Designing a nanobody against a ChrR-like cupin protein

A loop valine lies at the heart of this site on the ChrR-like cupin domain-containing protein from Rhodobacterales. It offers a nanobody both a nonpolar side chain to lean on and a backbone to hydrogen-bond with.

Target sequence: MKKPLAITLLLMAGAAIAETTDIQLLSTDDLDWTQTSEGVAFAALKGDRFAEPYQAMVRLPAGTVSPPHVKTANMYGVLLQGEMIHYAINEDPETVRKIGPGSFYAIAGGLAHTSACVSETPCLAYLYQDGAFDFNLISN

Starting nanobody: EVQLVESGGGLVQAGGSLRLSCVASGISVSDRYLAWYRQPPGNERDWVATIVPGLILYADSVKGRFTVSRDNAKNTLYLQMNSLEPEDTATYYCWDQETNIWGQGTLVTVSS

Here is the predicted structure of the unmutated complex.
Amino acid sequence: MKKPLAITLLLMAGAAIAETTDIQLLSTDDLDWTQTSEGVAFAALKGDRFAEPYQAMVRLPAGTVSPPHVKTANMYGVLLQGEMIHYAINEDPETVRKIGPGSFYAIAGGLAHTSACVSETPCLAYLYQDGAFDFNLISN
Amino acid sequence: EVQLVESGGGLVQAGGSLRLSCVASGISVSDRYLAWYRQPPGNERDWVATIVPGLILYADSVKGRFTVSRDNAKNTLYLQMNSLEPEDTATYYCWDQETNIWGQGTLVTVSS
């Protein structure tokens, strides 16, 4: 029976080299986009968004408006392209300030809100959540 | 089956006005997430305006000149376009967000 001890040593040598260098570089072309049925797309950066705290790039088509919803985890974003609004369901969206590229936003877990891409081009953001992604529509 | 049919496009002089219609079937326009987009010749499709319950949003390039409205009795979404500029020349499309269904478009040409 062949015991691949050489394969183990190769993997251990490769793993040991990888353990001492922990730099991740992803260009725009390296992003692996997953489309949702609503047209919003995610590209994973760190972590599994379905199971744990995660980082992702998110892309929204121009003019997309989320239905009112709640997420369990806190959400933190930096807008990279386009213009967005985020507002709580009890706010008047006509009074909410638009944010543009370079802007930071934070939406507390449990806050019922709506988000919209209000620019003529799609919106792109870096996104961090301190727990797994969920999307809970408001029951009325 | 959801269908959206745009109409009302045509040739209009700069400074003029035009009203586009989007007649829906298979959905009610009441309380729906609907939008207008436009595609200038040789260019990508650009967002114009979105109407949702309690809110109408406009792209900056059309704000103050274009108005979206609904007529629930006719199951129709309208785009009133005033103070038209040559840069408004495009094929205009109606879009239903929930189904991701587009109309076939209506051409607007704005001449100087």

Numbering runs sequentially along each chain rather than by an antibody scheme, and residues belong to the nanobody unless marked as the target's. All structures and binding effects here are computed estimates, with no experiment behind them.

That valine is target V65. In the starting design, which is the first lead, Y33 of CDR1 and V52 of CDR2 rest against it, while Q97 of CDR3 hydrogen-bonds to its backbone. Framework W47 lies across target A62, G63 and V118 to E120.

1. Q: What do V52P, Q97E and N100G do together? A: Computed binding goes down sharply. V52 and Q97 both engage target V65 beforehand, while N100 in CDR3 has no steady partner. The variant cannot be placed reliably, so its contacts are unknown. Proline may distort CDR2, and glutamate lacks glutamine's hydrogen-bond donor, but no single change can be blamed.

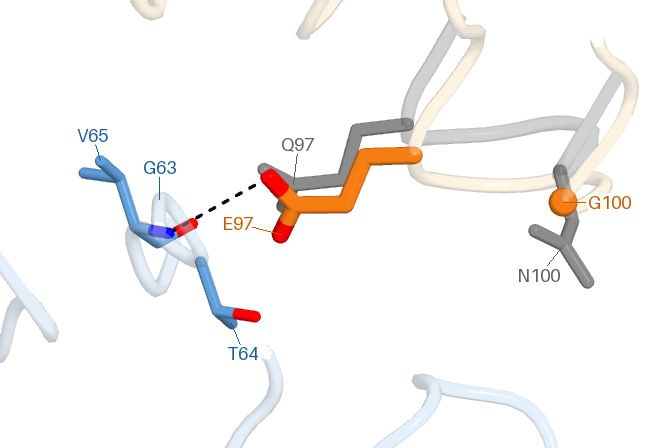
Q97E and N100G near target G63, T64 and V65, with old side chains gray, new ones orange and target residues blue. Here and below, any dashes link polar atoms that lie close in one sampled model; a bond that most other predictions lack is treated as absent in the text.

2. Q: How does a variant with V52A, L57F and Q97Y fare? A: It is predicted to bind far worse than the start. Rings replace the CDR2 leucine lying on target V118 and the glutamine bonded to target V65. They may be too bulky, though no dependable model of the complex emerges to show it.

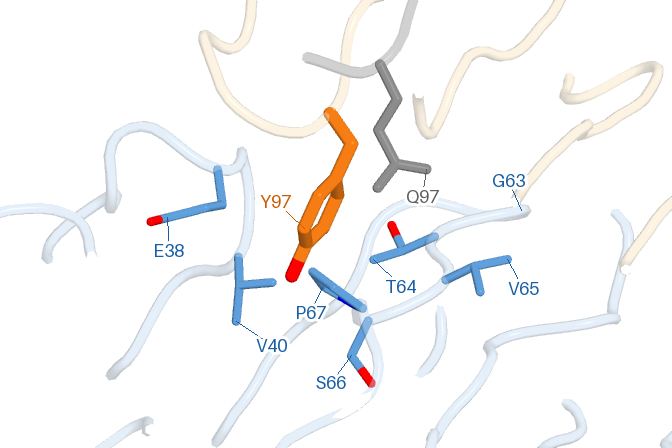
Q97Y beside target E38 and the loop from G63 to P67.

3. Q: What about E98Q alone? A: It is predicted to be harmless, with no clear gain, and the start remains the current lead. The change removes a negative charge from CDR3, but neither side chain holds a steady contact with the target.

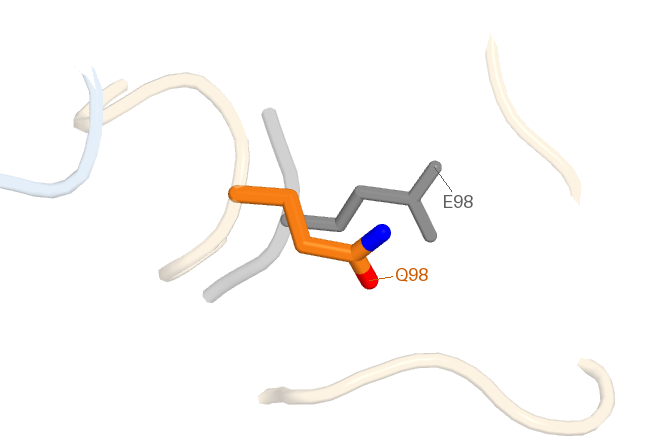
E98Q, with no target residue near enough to be drawn.

4. Q: What follows from S30K, V52A and L55I? A: Computed binding goes up, and this variant becomes the current lead. In CDR2, I55 keeps leucine's contacts with target Y87 and P93, while A52 gives up the packing against target V65. Position 30 in CDR1 has no steady contact either way. W47 gains a backbone-to-backbone hydrogen bond with target E120, and framework K63 no longer sits near the like-charged target K98. The nanobody may be seating itself better, though the credit cannot be divided.

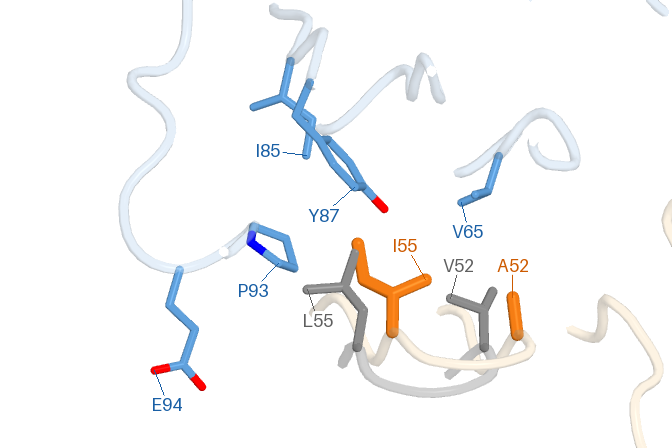
L55I and V52A with target V65, I85, Y87 and P93.

5. Q: What does E98Q do in this background? A: Here it is predicted to improve binding, and it joins the current lead. Both side chains only graze target S37 and E38, but N100 now rests against target E38 and framework Y37 against target A62, although K63 is again near target K98. Removing a negative charge may ease CDR3's approach to the acidic target E38. Position 98 has no steady contact in variant 3, which could explain the difference.

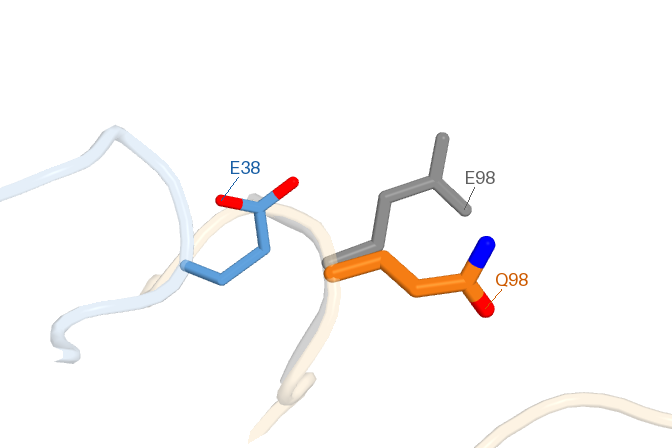
E98Q next to target E38.

6. Q: What happens with Q97M, Q98N and T99N in CDR3? A: They are predicted to impair binding severely. M97 lies against target T64 and V65, but its side chain cannot replace glutamine's hydrogen bond to the backbone there. Positions 98 and 99 stay at the fringe, and Y37 loses its packing against target A62. The missing bond is a plausible cause, though it is not isolated.

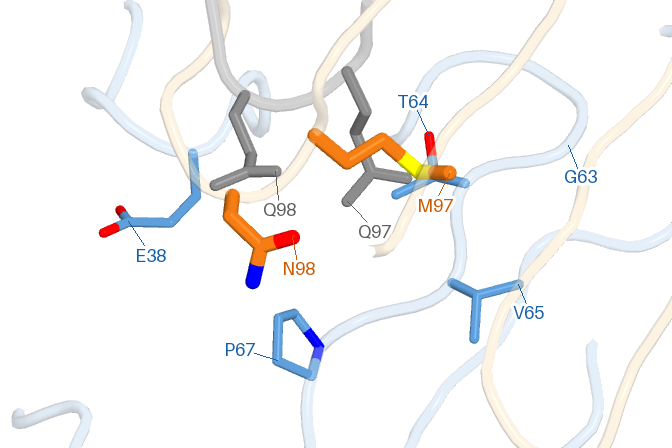
Q97M and Q98N with target E38, T64, V65 and P67.

7. Q: How do Y33K, T50S and I55G affect the design? A: Computed binding goes far down. K33 trades contact with target V65 for a salt bridge to target E38, and S50 in CDR2 preserves threonine's hydrogen bond to the backbone of target G63. Glycine, however, leaves target Y87 and P93 without their partner, and N100 comes off target E38. The lost packing may outweigh the new charge pair.

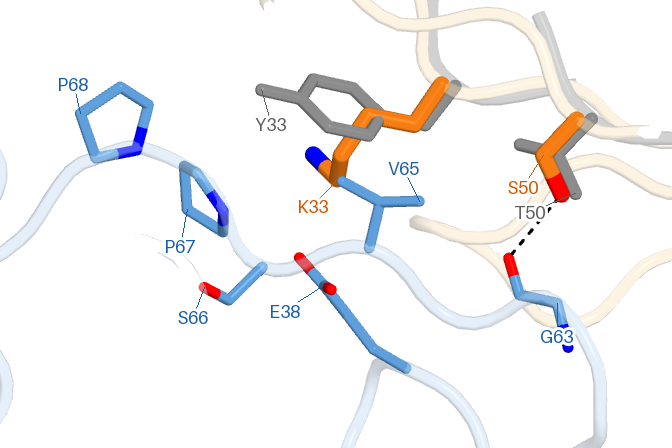
Y33K and T50S with target E38, G63, V65 and P67.

8. Q: What is the effect of Y33E, I56V and L57M? A: The set is predicted to be very harmful. In the current lead, Y33 covers target V65 and P67, L57 meets target V118, and I56 in CDR2 just brushes target E94. The variant has no trustworthy bound arrangement. One possible reason is that an acid at position 33 repels target E38.

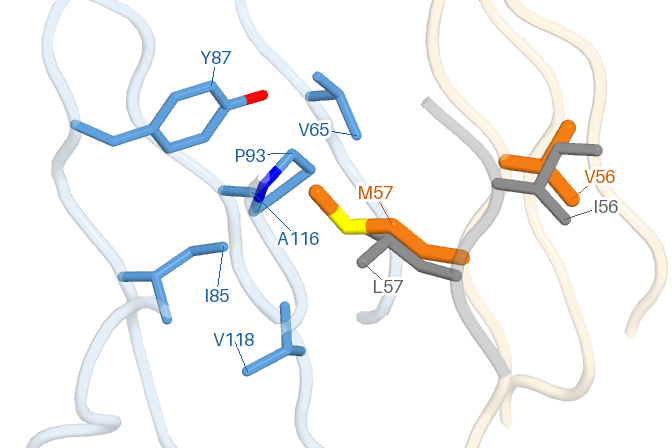
L57M and I56V with target V65, I85, Y87 and V118.

9. Q: And Y33D by itself? A: The nanobody is predicted to bind much worse, and its position on the target becomes uncertain. This time position 33 alone is responsible. Aspartate is probably too short and polar to cover target V65 and P67 as tyrosine does, and it would bring negative charge toward target E38.

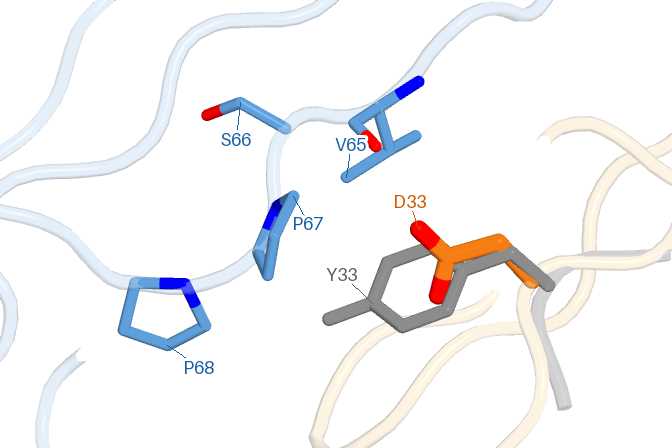
Y33D beside target V65, S66, P67 and P68.

10. Q: What does Q98N do alone? A: Computed binding goes down, so Q98 stays. The shorter amide still skims target S37 and E38, but N100 loses its contact with target E38. Position 98 seems to act indirectly, perhaps through the shape of CDR3.

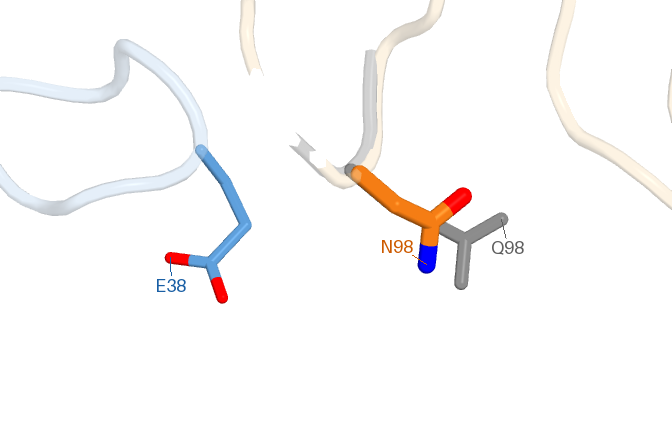
Q98N next to target E38.

11. Q: How does I56S fare? A: Predicted binding is about level, and the change is not kept. Either side chain makes only glancing contact with target E94. I55, L57 and N100 lose contacts with target Y87, V118 and E38, respectively, so the contacts do not readily explain the unchanged result.

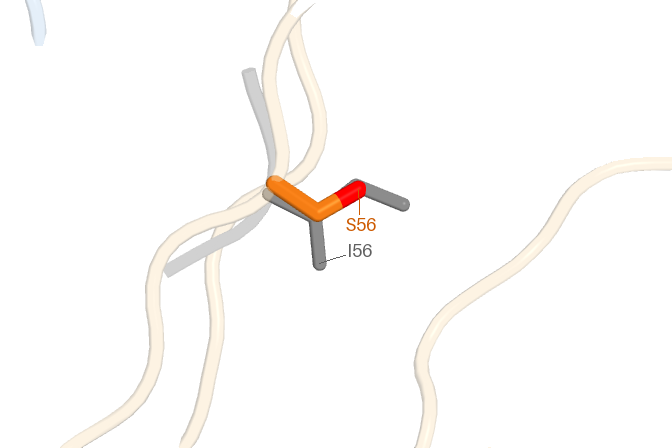
I56S, with no target residue close enough to appear.

12. Q: What does Q97Y do on its own? A: It is predicted to be highly harmful. Glutamine fits against target T64 and bonds to the backbone of target V65, whereas tyrosine yields no convincing complex. A large, rigid ring probably cannot stand in for a slender amide, which may also account for variant 2.

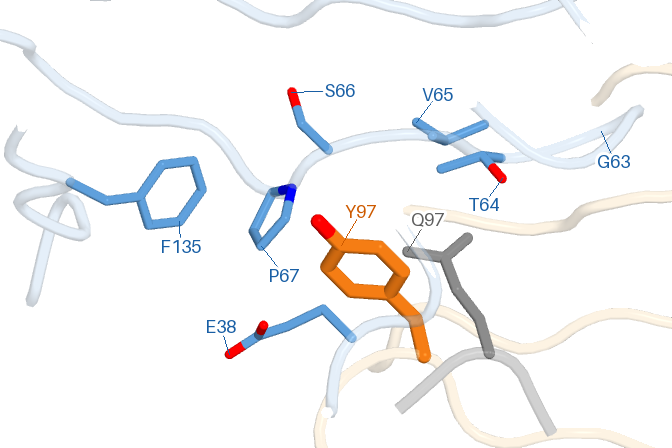
Q97Y among target E38, T64, V65, P67 and F135.

13. Q: What comes of Y33R, I56R and T99N? A: This variant is predicted to bind better and becomes the current lead. R33 keeps tyrosine's contact with target P67, forms a salt bridge with target E38, and swaps packing against target V65 for a hydrogen bond to its backbone. Arginine's long stem and branched, charged tip suit all these roles. R56 and N99 remain marginal, near target E94 and S37, so R33 is the likeliest contributor, though it is not tested alone.

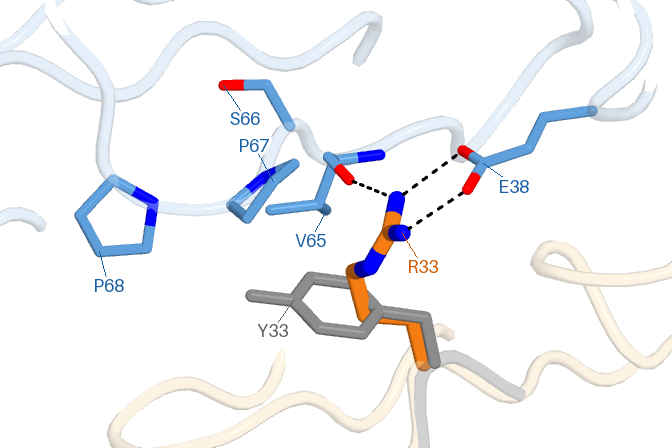
Y33R with target E38, V65, S66 and P67.

14. Q: How do I55L, Q97M and N100G compare with the current lead? A: They are predicted to impair binding. L55 keeps target P93 but shifts from target Y87 to V65 and I85. M97 drops the hydrogen bond to target V65, G100 leaves target E38, and W47 loses its backbone bond to target E120. New contacts elsewhere, including R33 against target S66, apparently do not compensate.

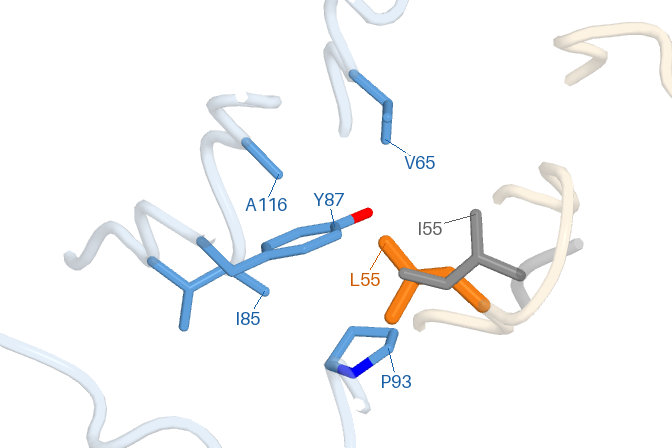
I55L with target V65, I85, Y87 and P93.

15. Q: What about I55F, A59V and N100F? A: Computed binding goes down steeply. F55 meets target V65 and P93 but not Y87, and F100 moves from target E38 to G39. V59 in CDR2 still touches target E120, yet framework S61 loses its hydrogen bond to that residue, and L57 comes off target V118. The added bulk may push neighbors out of place.

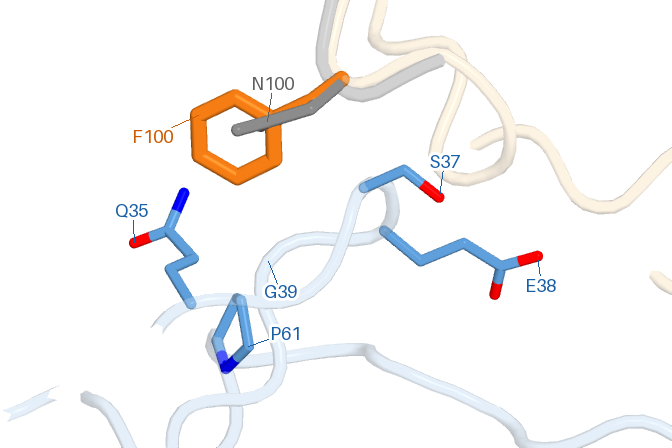
N100F near target Q35, S37, E38 and G39.

16. Q: What results from A52L, Q97F and N99Y? A: The variant is predicted to bind far worse. L52 reaches target V65 more fully than alanine does, and Y99 loses a faint contact with target S37. F97 lies on target G63 and T64 without glutamine's hydrogen bond, while W47 parts from target S119 and E120. Extra nonpolar contact seems a poor exchange for these interactions.

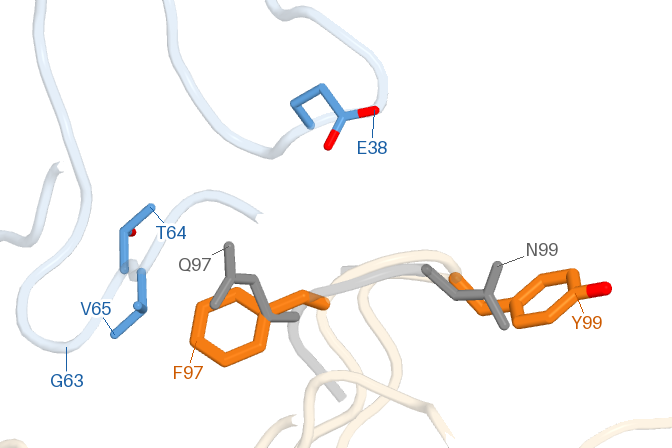
Q97F and N99Y with target E38, G63, T64 and V65.

17. Q: What does the single change R33F do? A: It is predicted to impair binding greatly. Phenylalanine covers target V65, S66 and P67 but can form neither arginine's salt bridge nor its hydrogen bond. I55 also loses target Y87 and P93, and L57 loses target V118, which suggests that position 33 influences how CDR2 sits.

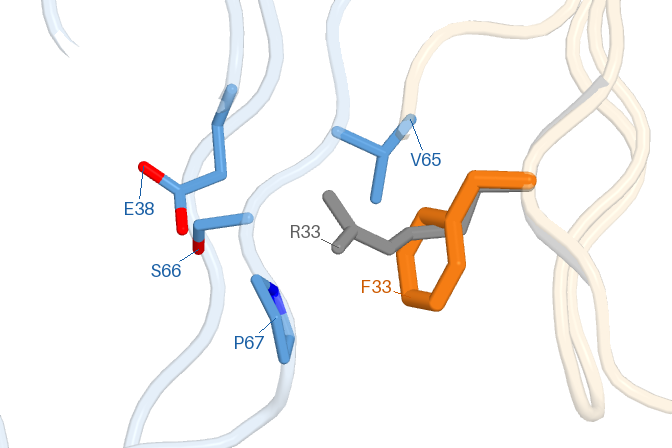
R33F with target E38, V65, S66 and P67.

18. Q: How does a variant with R56L, L57Q and N100L fare? A: Computed binding goes down a long way, and no reliable placement is found. A polar amide replaces the leucine on target V118, and a nonpolar side chain replaces the asparagine on target E38. Either could be costly. R56 hardly reaches target E94, but its share cannot be separated.

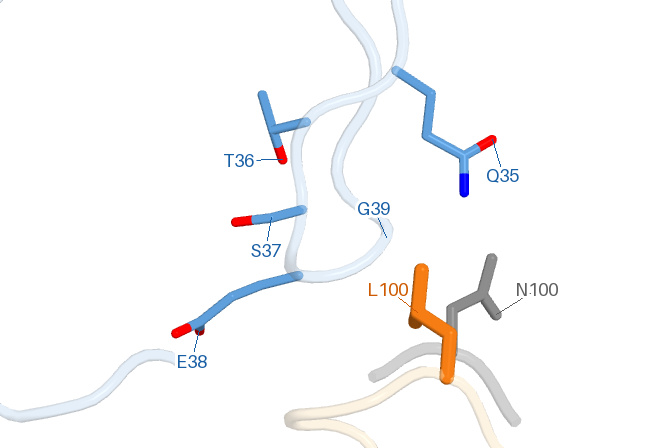
N100L beside target Q35 through G39.

The best design overall is variant 13, which carries S30K, Y33R, V52A, L55I, I56R, E98Q and T99N and is predicted to bind far better than the start.

Final nanobody: EVQLVESGGGLVQAGGSLRLSCVASGISVKDRRLAWYRQPPGNERDWVATIAPGIRLYADSVKGRFTVSRDNAKNTLYLQMNSLEPEDTATYYCWDQQNNIWGQGTLVTVSS

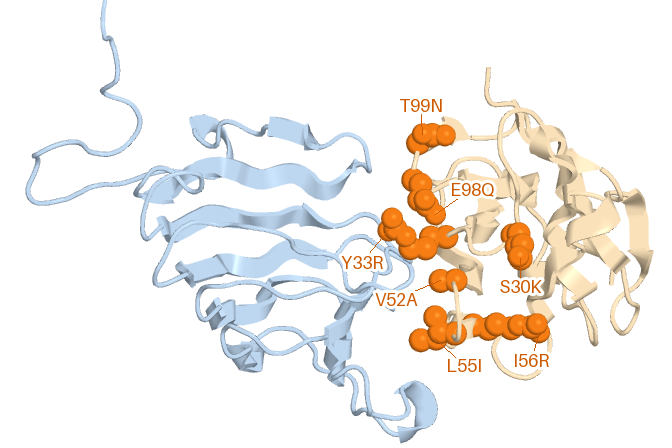
The whole final complex, with the target pale blue, the nanobody pale orange and side chains that differ from the start as orange spheres.

The predictions favor a binder that hydrogen-bonds to the backbone of the target loop from A62 to V65, using Y37, T50, Q97 and R33. Glutamine is preferred at 97, where every variant with a replacement is predicted to bind worse. At 33 they favor arginine, which also reaches target E38 and P67. Tyrosine is workable there, and lysine's salt bridge does not rescue the variant that carries it.

Around this polar center, the models favor moderately sized nonpolar side chains, with I55 on target Y87 and P93 and L57 on target V118, alongside small residues at 52 and 59. Neutral amides at 98 and 100 suit the edge near target E38. The framework contributes W47's broad packing, S61's hydrogen bond to target E120 and D60's salt bridge to target K98, though no variant tests these.

The clearest things to avoid are aspartate or phenylalanine at 33, tyrosine at 97 and, less severely, asparagine at 98. With less certainty, since they come with other changes, the predictions also disfavor glutamate at 33, glycine or phenylalanine at 55, and replacing L57 or N100.